Client: The target is ferrous iron transport protein A from Clostridia.

Target sequence: MRHIEKECTLNRLANGESGVVERIELTGRTKRRLIEMGITPGTQVYVRKRAPLGDPIEIMLRGYTLTIRGEDAMHIHVKGGDR

Starting antibody Fv: VH: DVQLQESGPSLVKPSQTLSLTCSVTGDSSTFPAWSWIRKFPGNRLEYMGFVTYEGNAAYNPSLKSRISITRDTSKNQYYLDLNSVTTEDTATYYCANGLLDYWGQGTLVTVSA VL: DIVLTQSPATLSVTPGNSVSLSCRASQSVIDYLHWYQQKSHESPRLLIKYASTRASGIPSRFSGSGSGTDFTLSINSVETEDFGMYFCQQGINVLLTFGGGTKLEIK

Computed backbone of the complex, before any changes:
């Protein structure tokens, strides 16, 4: 598993890269939905497949796989991490 | 915001190659890919394919090996080539960004003897 | 290919009345389903993204619902500027596909 060296947003991770969620710069229902899906600060996320058009983005976290929108991923900040 | 504009011939003869250019202006630095779409008479839309900023392309299987989508990043231009056209290729051709948020104005191409 | 089937093909409505347009996908697209409006001699205009999110600048009389395979575009109190073609489009994979369209016309 490859991890990033610097902070970026989740939509910037390439296939096979991982990072640790630092913060979610969204509010309201969208943020709540992401948290309910398990996307929370401290969670390690691994990008399995990022579609070349910009979404969907298929990620693995907490032992399961889910897809997220490019527009949501651009507000999920990640930083280097390995686990 | 970005602006897209298609340019190229409006009339092409059967068996020739249809070649179109998409010129992009404005802030396009965050877009990973660019797409071509066409609308046939009768209002049917067909996604033709895309090219990424890095130059990787993929195409609608219905167009098989007749299609090529390329780019010149120094000119911020994206190109569609469609070989061996027939009258069934008569359509309005659009370029758009990869997720189809922004569309060009469209250009009608008629394939006629 | 993921086939999107829109119904009805034509919908005649008197301005002021409300309508619903259907889009059914041949397999799940989750919520990667978008709606476009295209008036005569214009390019398609994004109305609804991700099944239910209005694009910027779209009036609140437009709303979208659904997930998986069954999707609906609703127009509350149709205005004369709303007549034209409406298309759904799926983006779950890179082979994007469009529905056949619904023509909204004055009754």
């Amino acid at each position: 598993m490859r991890h990033i060296e610097k902070e970026c947003t989740l939509n910037r991770l390439a296939n096979g890269e991982s990072g640790v969620v630092e913060r979610i710069e969204l509010t309201g229902r969208t943020k709540r939905r992401l948290i309910e899906m398990g996307i929370t600060p401290g969670t390690q996320v691994y990008v399995r497949k990022r579609a070349p058009l910009g979404d969907p983005i298929e990620i693995m976290l907490r032992g399961y796989t889910l897809t997220i929108r490019g527009e949501d991923a651009m507000h999920i900040h990640v930083k280097g991490g390995d686990r | 915001d970005v602006q897209l504009q298609e340019s190229g011939p409006s009339l092409v003869k059967p068996s020739q190659t249809l070649s179109l250019t998409c010129s992009v202006t404005g802030d396009s630095s965050t877009f990973p890919a660019w797409s071509w779409i066409r609308k046939f008479p009768g209002n049917r839309l067909e996604y033709m394919g895309f090219v990424t900023y890095e130059g990787n392309a993929a195409y609608n299987p219905s167009l098989k090996s007749r299609i090529s989508i390329t780019r010149d990043t120094s000119k911020n231009q994206y190109y569609l080539d469609l070989n061996s056209v027939t009258t069934e290729d008569t359509a309005t051709y659009y370029c758009a960004n990869g997720l189809l948020d922004y569309w060009g104005q469209g250009t009608l191409v008629t394939v006629s003897a | 290919d993921i086939v999107l089937t829109q119904s009805p093909a034509t919908l005649s409505v008197t301005p002021g009345n409300s309508v619903s347009l259907s889009c059914r996908a041949s397999q799940s697209v989750i919520d990667y389903l978008h709606w476009y409006q295209q008036k005569s001699h214009e390019s398609p205009r994004l109305l609804i993204k991700y099944a239910s999110t209005r694009a910027s600048g779209i009036p609140s009389r437009f709303s979208g619902s659904g997930s998986g395979t069954d999707f609906t575009l609703s127009i509350n109190s149709v205005e004369t500027e709303d007549f034209g073609m409406y298309f759904c489009q799926q983006g779950i994979n890179v082979l994007l596909t469009f529905g056949g369209g619904t023509k909204l016309e004055i009754k």

Consultant: The structures and effects on binding discussed here are a prediction model's estimates, presumably reasonable but not measured.

Client: Numbering each chain sequentially, is heavy-chain Thr52Val + light-chain Tyr32Arg + light-chain Tyr50Leu an upgrade over the starting design?

Consultant: No, it's a predicted downgrade, so the start remains our reference. Heavy-chain Thr52 only grazes target Pro52, but the tyrosines do more. Light-chain Tyr32 packs against target Asp55, Pro56 and Arg69 and hydrogen-bonds to the backbone of Ile68 and Arg69. Light-chain Tyr50 hydrogen-bonds to target Asp55 and lies against Arg69 and Glu71. The variant has no reliable pose, plausibly because those rings are gone.

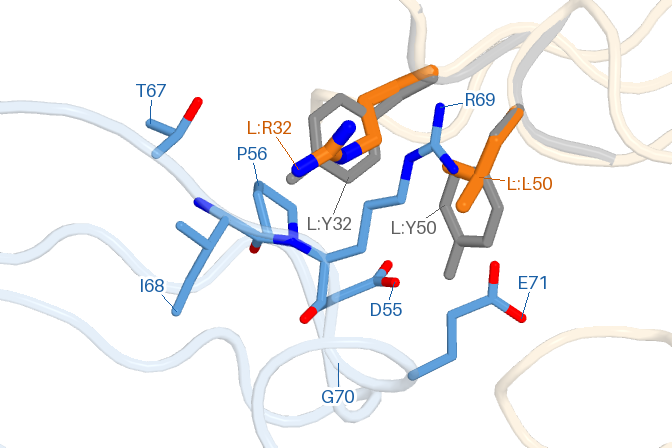
Light-chain Tyr32Arg + Tyr50Leu is overlaid on the reference pose near target Asp55 and Arg69, with old side chains gray, new ones orange and target residues blue. These views use one predicted model apiece and draw its polar contacts as dashes; the text counts only contacts that most of the models share.

Client: Would heavy-chain Thr30Arg + light-chain Lys49His bind any differently?

Consultant: Yes, more weakly, by prediction. Heavy-chain Thr30 in CDR-H1 just brushes target Arg12, while light-chain Lys49, a framework residue, forms a salt bridge with target Glu71. Histidine is shorter and mostly uncharged, so it may lose that pairing. With the new pose uncertain, neither substitution can be singled out.

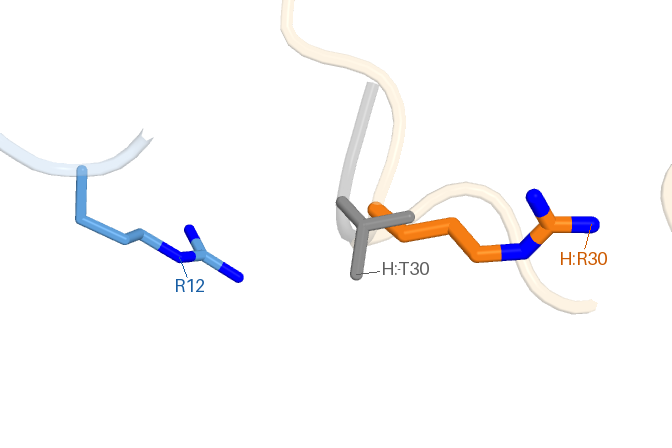
Heavy-chain Thr30Arg is overlaid on the reference pose beside target Arg12.

Client: Would heavy-chain Gly98Glu + light-chain Asp31Ile + light-chain Tyr32Trp be worth keeping?

Consultant: No, predicted binding declines, and the model cannot place the variant confidently. Isoleucine cannot replace the salt bridge from light-chain Asp31 to target Arg69, and tryptophan lacks Tyr32's hydroxyl. Heavy-chain Gly98, in CDR-H3, skims target Leu53, an unpromising neighbour for a charge. Any of these could contribute.

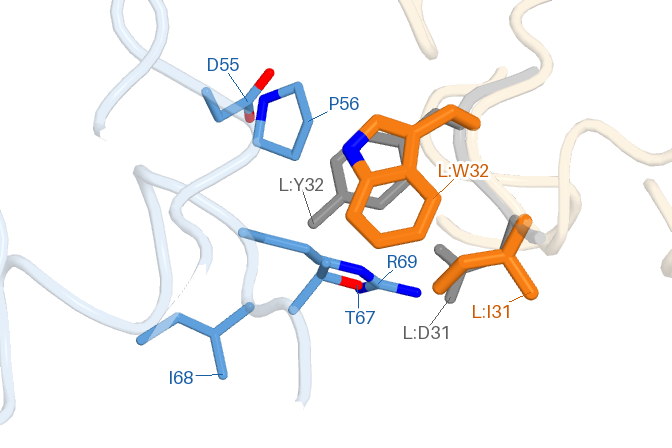
Light-chain Asp31Ile + Tyr32Trp is overlaid on the reference pose near target Asp55, Pro56 and Arg69.

Client: What is the impact of light-chain Lys49Arg alone?

Consultant: Predicted binding strength decreases. Arginine keeps the charge that pairs with target Glu71, yet no dependable pose emerges. Its larger, flat end may fit poorly here, though the contacts don't establish that.

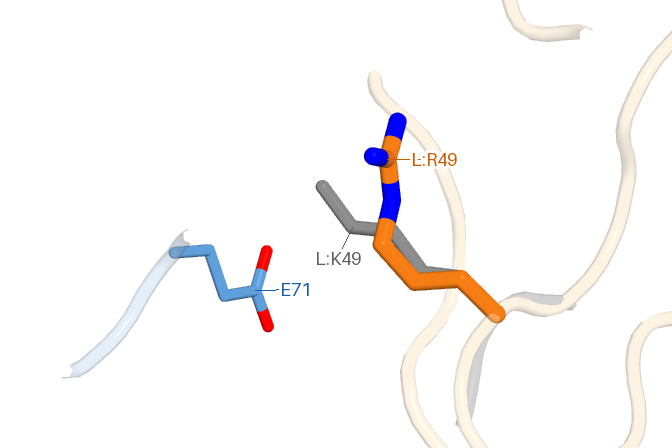
Light-chain Lys49Arg is overlaid on the reference pose beside target Glu71.

Client: Is heavy-chain Leu99Asn an upgrade?

Consultant: No, it's a downgrade in the model. Heavy-chain Leu99 in CDR-H3 rests against Leu53 and Asp55 in a target loop. Asparagine is similar in size but polar, and leaves the pose unresolved. That suggests this spot needs leucine's nonpolar packing.

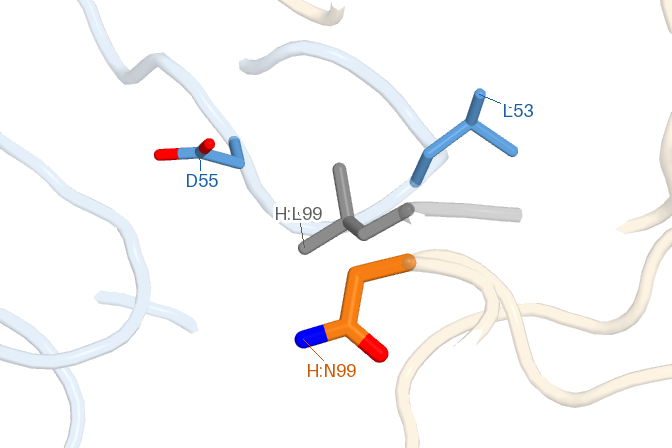
Heavy-chain Leu99Asn is shown with target Leu53 and Asp55.

Client: Would heavy-chain Leu99Pro + light-chain Tyr50Ser + light-chain Leu96Phe change binding?

Consultant: Yes, it is expected to weaken, with no trustworthy pose. Both leucines contact target Leu53: proline shortens one and constrains its backbone, while phenylalanine adds bulk at the other, in CDR-L3. Serine keeps a hydroxyl at light-chain 50 but probably cannot reach target Asp55 as tyrosine does.

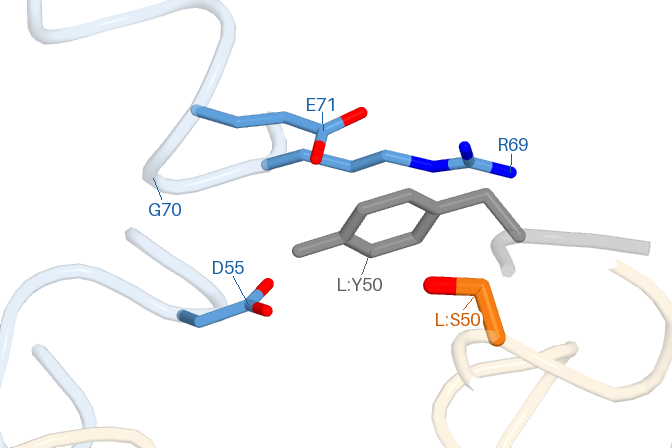
Light-chain Tyr50Ser is shown with target Asp55, Arg69 and Glu71.

Client: Is heavy-chain Phe50Gln + light-chain Tyr50Glu worth adopting?

Consultant: No, computed binding declines, and the placement is uncertain. Heavy-chain Phe50 in CDR-H2 covers target Pro52 and Leu53, a nonpolar surface that glutamine probably suits less. Glutamate at light-chain 50 might pair with target Arg69, but would also face the acidic Asp55 and Glu71.

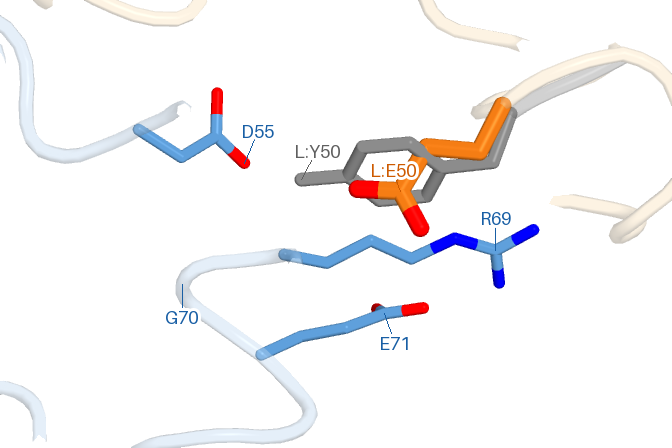
Light-chain Tyr50Glu is overlaid on the reference pose near target Asp55, Arg69 and Glu71.

Client: What is the impact of heavy-chain Pro32Leu + heavy-chain Asn97Ser + light-chain Thr53Asp?

Consultant: Predicted binding strength increases, and this becomes the reference. Heavy-chain Pro32 only grazes the target's Pro52–Gly54 stretch, whereas leucine packs against Arg50 and Leu53. Nearby, heavy-chain Ser29 and Thr30 gain backbone hydrogen bonds to target Arg12 and Asn11, and Thr30 meets Thr9. Light-chain Asp53 in CDR-L2 turns a faint contact with target Arg69 into a salt bridge, despite sitting near Glu71's like charge. Heavy-chain 97 makes no stable contact either way.

The gains apparently outweigh losing heavy-chain Ala33's contact with target Leu53 and light-chain Tyr32's bond to target Ile68, though no single substitution can take the credit.

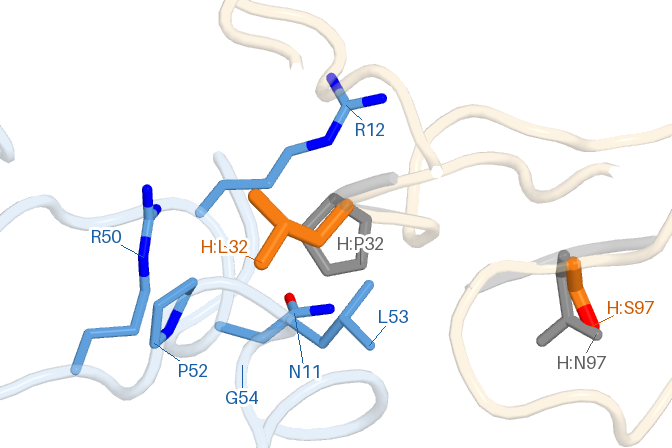
Heavy-chain Pro32Leu + Asn97Ser is shown near target Arg12, Arg50 and Leu53, with the old binder overlaid on the new pose.

Client: Is heavy-chain Thr30Arg + light-chain Val94Ser an upgrade over that reference?

Consultant: Yes, it's a predicted upgrade, and both carry forward. Heavy-chain Thr30 contacts target Thr9 and Asn11, while the longer arginine reaches Met74 on a helix. Light-chain Val94 in CDR-L3 simply leans on target Leu53; serine touches both Pro52 and Leu53 and hydrogen-bonds to Leu53's backbone. Thr30Arg earlier appeared in a weaker variant, so its partner substitution or the repositioned CDR-H1 may matter.

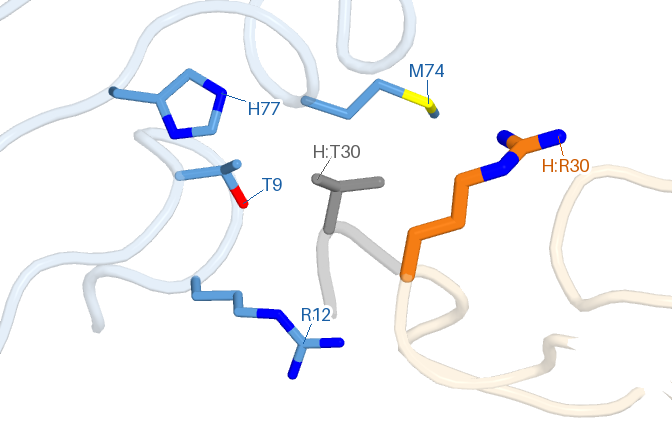
Heavy-chain Thr30Arg is shown with target Thr9, Arg12 and Met74.

Client: Would heavy-chain Asp101Gly bind any differently?

Consultant: Yes, more strongly in the model, making it the new reference. Neither residue at this CDR-H3 position holds a contact with the target, and light-chain Lys49 even loses its salt bridge to target Glu71. The contacts don't explain the gain; glycine may let the loop settle differently.

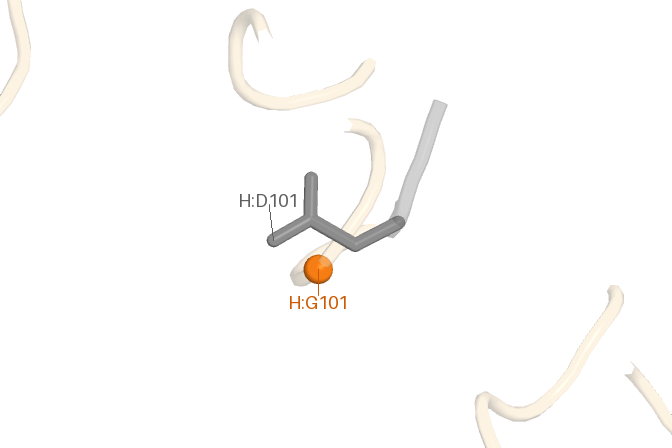
Heavy-chain Asp101Gly is shown with no target residue close enough to draw.

Client: Would heavy-chain Arg30Asn + heavy-chain Tyr53Gly + light-chain Ile92Lys be worth keeping?

Consultant: No, predicted binding declines. In the current reference, heavy-chain Arg30 lies against target Thr9, Met74 and His75, hydrogen-bonds to His75 and forms a salt bridge with Glu25. Asparagine keeps Thr9 and the backbone-mediated bonds to Asn11 and Met74, but loses the rest. Glycine removes heavy-chain Tyr53's packing and hydrogen bond at target Arg12. Light-chain 92 loses its faint touch on target Asp55 and Pro56, and light-chain Ser94 loses its hold on target Pro52 and Leu53's backbone.

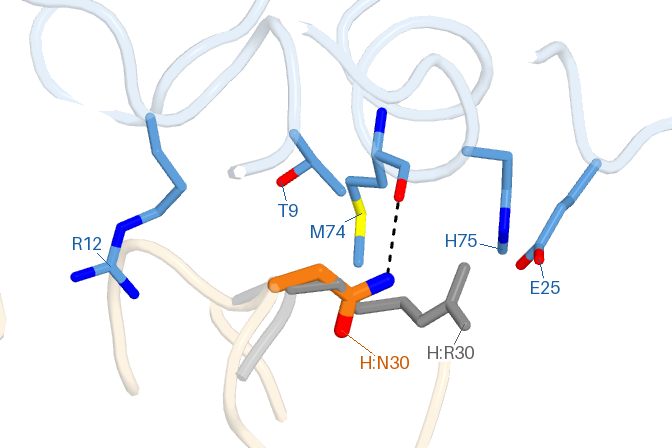
Heavy-chain Arg30Asn is shown with target Thr9, Glu25, Met74 and His75.

Client: What is the impact of light-chain Ser52Thr?

Consultant: Predicted binding strength is essentially unaffected, so the reference stays. Neither side chain at this CDR-L2 position engages the target, which presumably makes an extra methyl group unimportant.

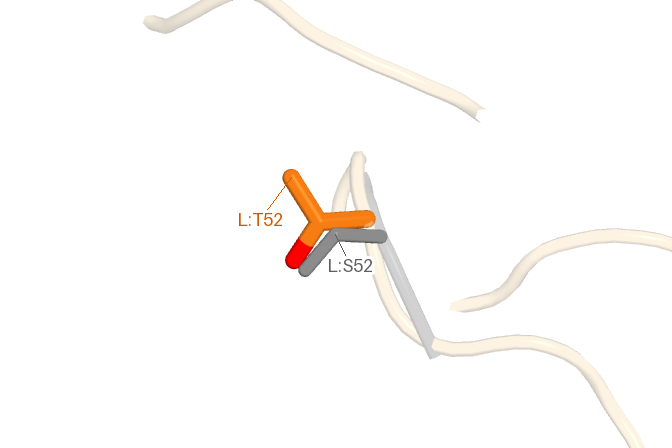
Light-chain Ser52Thr is shown with no target residue within drawing range.

Client: Is heavy-chain Phe50Leu + light-chain Lys49Arg + light-chain Ser94Ile an upgrade?

Consultant: No, it's a large predicted downgrade, without a reliable pose. Leucine removes the ring over target Pro52 and Leu53, and isoleucine lacks the hydroxyl that light-chain Ser94 can offer the target backbone. Light-chain Lys49 now only brushes target Glu71, but arginine there was already unfavorable in the starting design.

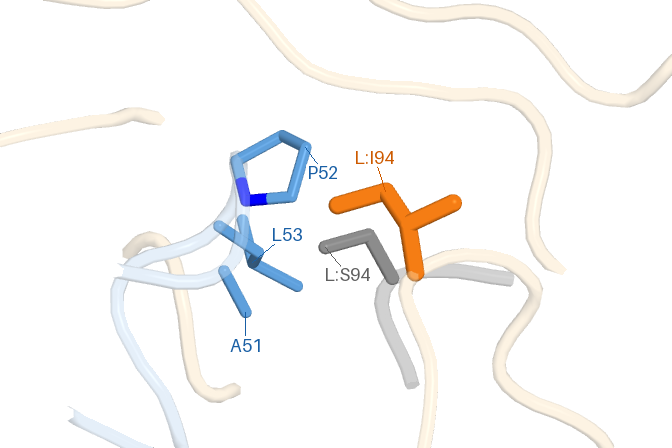
Light-chain Ser94Ile is overlaid on the reference pose near target Ala51, Pro52 and Leu53.

Client: Would heavy-chain Leu32Ile + heavy-chain Phe50Tyr + heavy-chain Leu99Val change binding?

Consultant: Yes, it is expected to weaken greatly. Heavy-chain Ile32 spreads beyond target Arg50 to Asn11, Arg12, Leu53 and Gly54, heavy-chain Ala33 regains Leu53, and heavy-chain Tyr50 keeps phenylalanine's contacts. However, heavy-chain Leu99 now spans target Leu53, Asp55, Gly70 and Glu71, and the shorter valine retains only Asp55. Heavy-chain Arg30's packing against target His75 and light-chain Ser94's hydrogen bond also go. Even conservative substitutions can apparently disturb this fit.

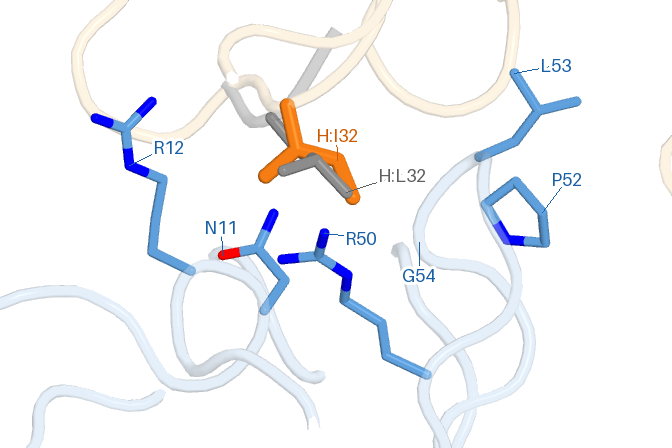
Heavy-chain Leu32Ile is shown with target Asn11, Arg12, Arg50 and Leu53.

Client: Is light-chain Gly91Asn worth adopting?

Consultant: No, computed binding declines sharply. Glycine in CDR-L3 only skims target Asp55, and asparagine adds a hydrogen bond to it. But light-chain Ser94 loses its bond to the target Leu53 backbone. The added side chain probably crowds or reshapes the loop, costing more than it supplies.

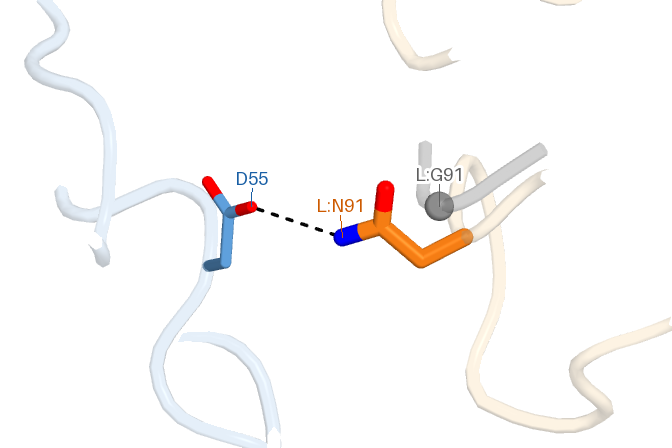
Light-chain Gly91Asn is shown with target Asp55.

Client: What is the impact of heavy-chain Leu32Arg + light-chain Leu96Ile?

Consultant: Predicted binding strength decreases greatly. Heavy-chain Arg32 still lies against target Arg50, but now brings positive charges together. Light-chain Ile96 keeps the contact with target Leu53, and light-chain Tyr50 gains a hydrogen bond to the target Gly70 backbone. Repulsion is the likeliest explanation, although isoleucine's different shape may contribute.

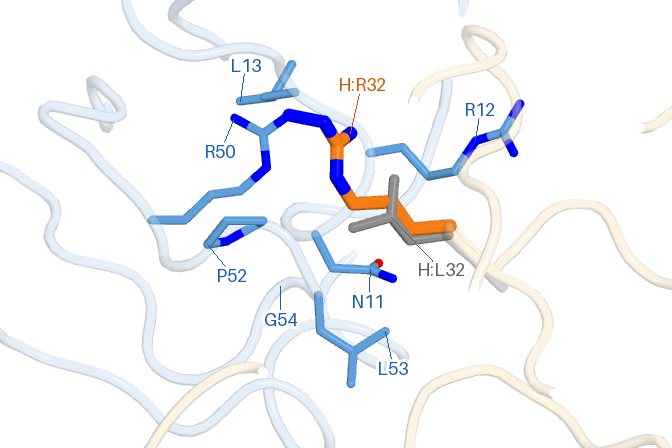
Heavy-chain Leu32Arg is shown with target Arg12, Arg50 and Leu53.

Client: Is heavy-chain Phe50Met + heavy-chain Tyr53Ile + light-chain Asp31Asn an upgrade?

Consultant: No, the model makes it a large downgrade and finds no secure pose. Flexible methionine replaces the ring on target Pro52 and Leu53, isoleucine lacks the hydroxyl of the tyrosine at target Arg12, and neutral asparagine cannot form a salt bridge with target Arg69. Their separate costs are unknown.

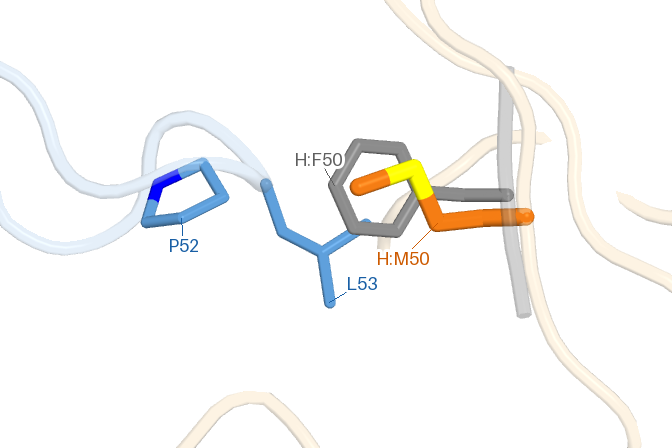
Heavy-chain Phe50Met is shown with target Pro52 and Leu53.

Client: Would heavy-chain Arg30Thr + heavy-chain Leu32Pro bind any differently?

Consultant: Yes, far more weakly, by prediction. With these starting residues restored, heavy-chain 30 has no stable contact, and heavy-chain 32 leaves target Arg50 and merely grazes Pro52 and Leu53. Heavy-chain Ser29 and Phe31 lose their backbone bonds to target Arg12, and Phe31 leaves Met74. Light-chain Tyr32 picks up target Thr67 and backbone bonds to Ile68 and Arg69, which seemingly cannot make up for CDR-H1 letting go.

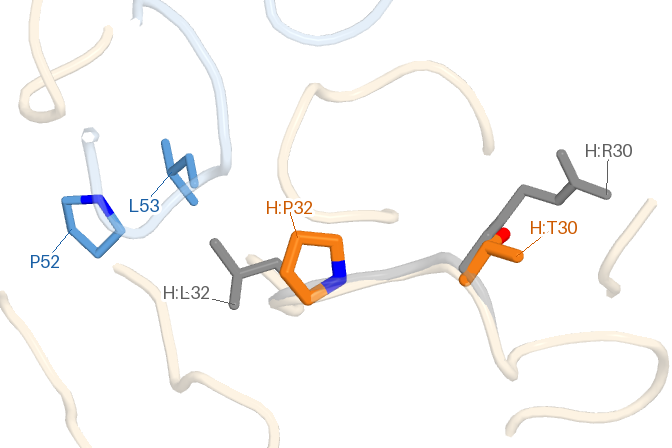
Heavy-chain Arg30Thr + Leu32Pro is shown near target Pro52 and Leu53, with the old binder overlaid on the new pose.

Client: Which design is best overall?

Consultant: The one carrying heavy-chain Thr30Arg + Pro32Leu + Asn97Ser + Asp101Gly and light-chain Thr53Asp + Val94Ser. Its predicted binding is far better than the start's, and its interface is modelled with confidence.

Final sequence: VH: DVQLQESGPSLVKPSQTLSLTCSVTGDSSRFLAWSWIRKFPGNRLEYMGFVTYEGNAAYNPSLKSRISITRDTSKNQYYLDLNSVTTEDTATYYCASGLLGYWGQGTLVTVSA VL: DIVLTQSPATLSVTPGNSVSLSCRASQSVIDYLHWYQQKSHESPRLLIKYASDRASGIPSRFSGSGSGTDFTLSINSVETEDFGMYFCQQGINSLLTFGGGTKLEIK

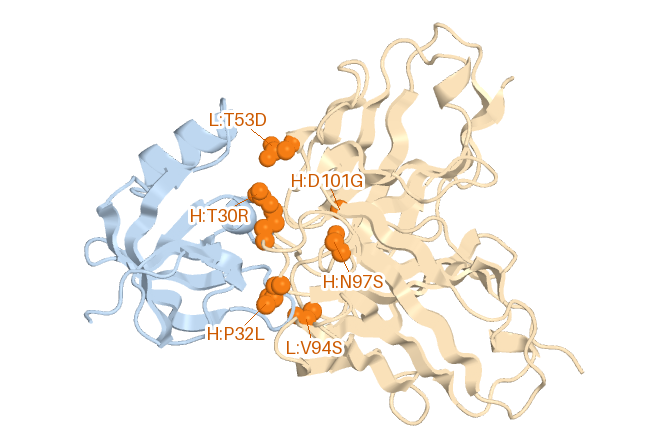
The whole final complex is shown with the target pale blue, the binder pale orange and side chains that differ from the start as orange spheres.

Client: What does this target want from a binder?

Consultant: The predictions favor nonpolar packing around target Pro52 and Leu53, supplied by heavy-chain Phe50 and Leu99 and light-chain Leu96, with a small hydrogen-bond donor, light-chain Ser94, meeting the backbone. Light-chain Tyr32 and Tyr50 cover target Asp55 and its surroundings, and the acidic light-chain Asp31 and Asp53 pair with target Arg69.

They also favor an engaged CDR-H1: a long, positive residue at heavy-chain 30 reaching target Glu25, Met74 and His75, leucine at heavy-chain 32 against target Arg50, and backbone bonds to target Asn11 and Arg12. Heavy-chain Tyr53 adds to the hold on target Arg12, and heavy-chain Glu54 pairs with target Arg50. Glycine is preferred at heavy-chain 101, for reasons that remain unclear.

The single substitutions argue against asparagine at heavy-chain 99 or light-chain 91 and arginine at light-chain 49. Less directly, the combined variants argue against proline or a positive charge at heavy-chain 32, removing the interface's aromatic rings, and neutralizing light-chain Asp31.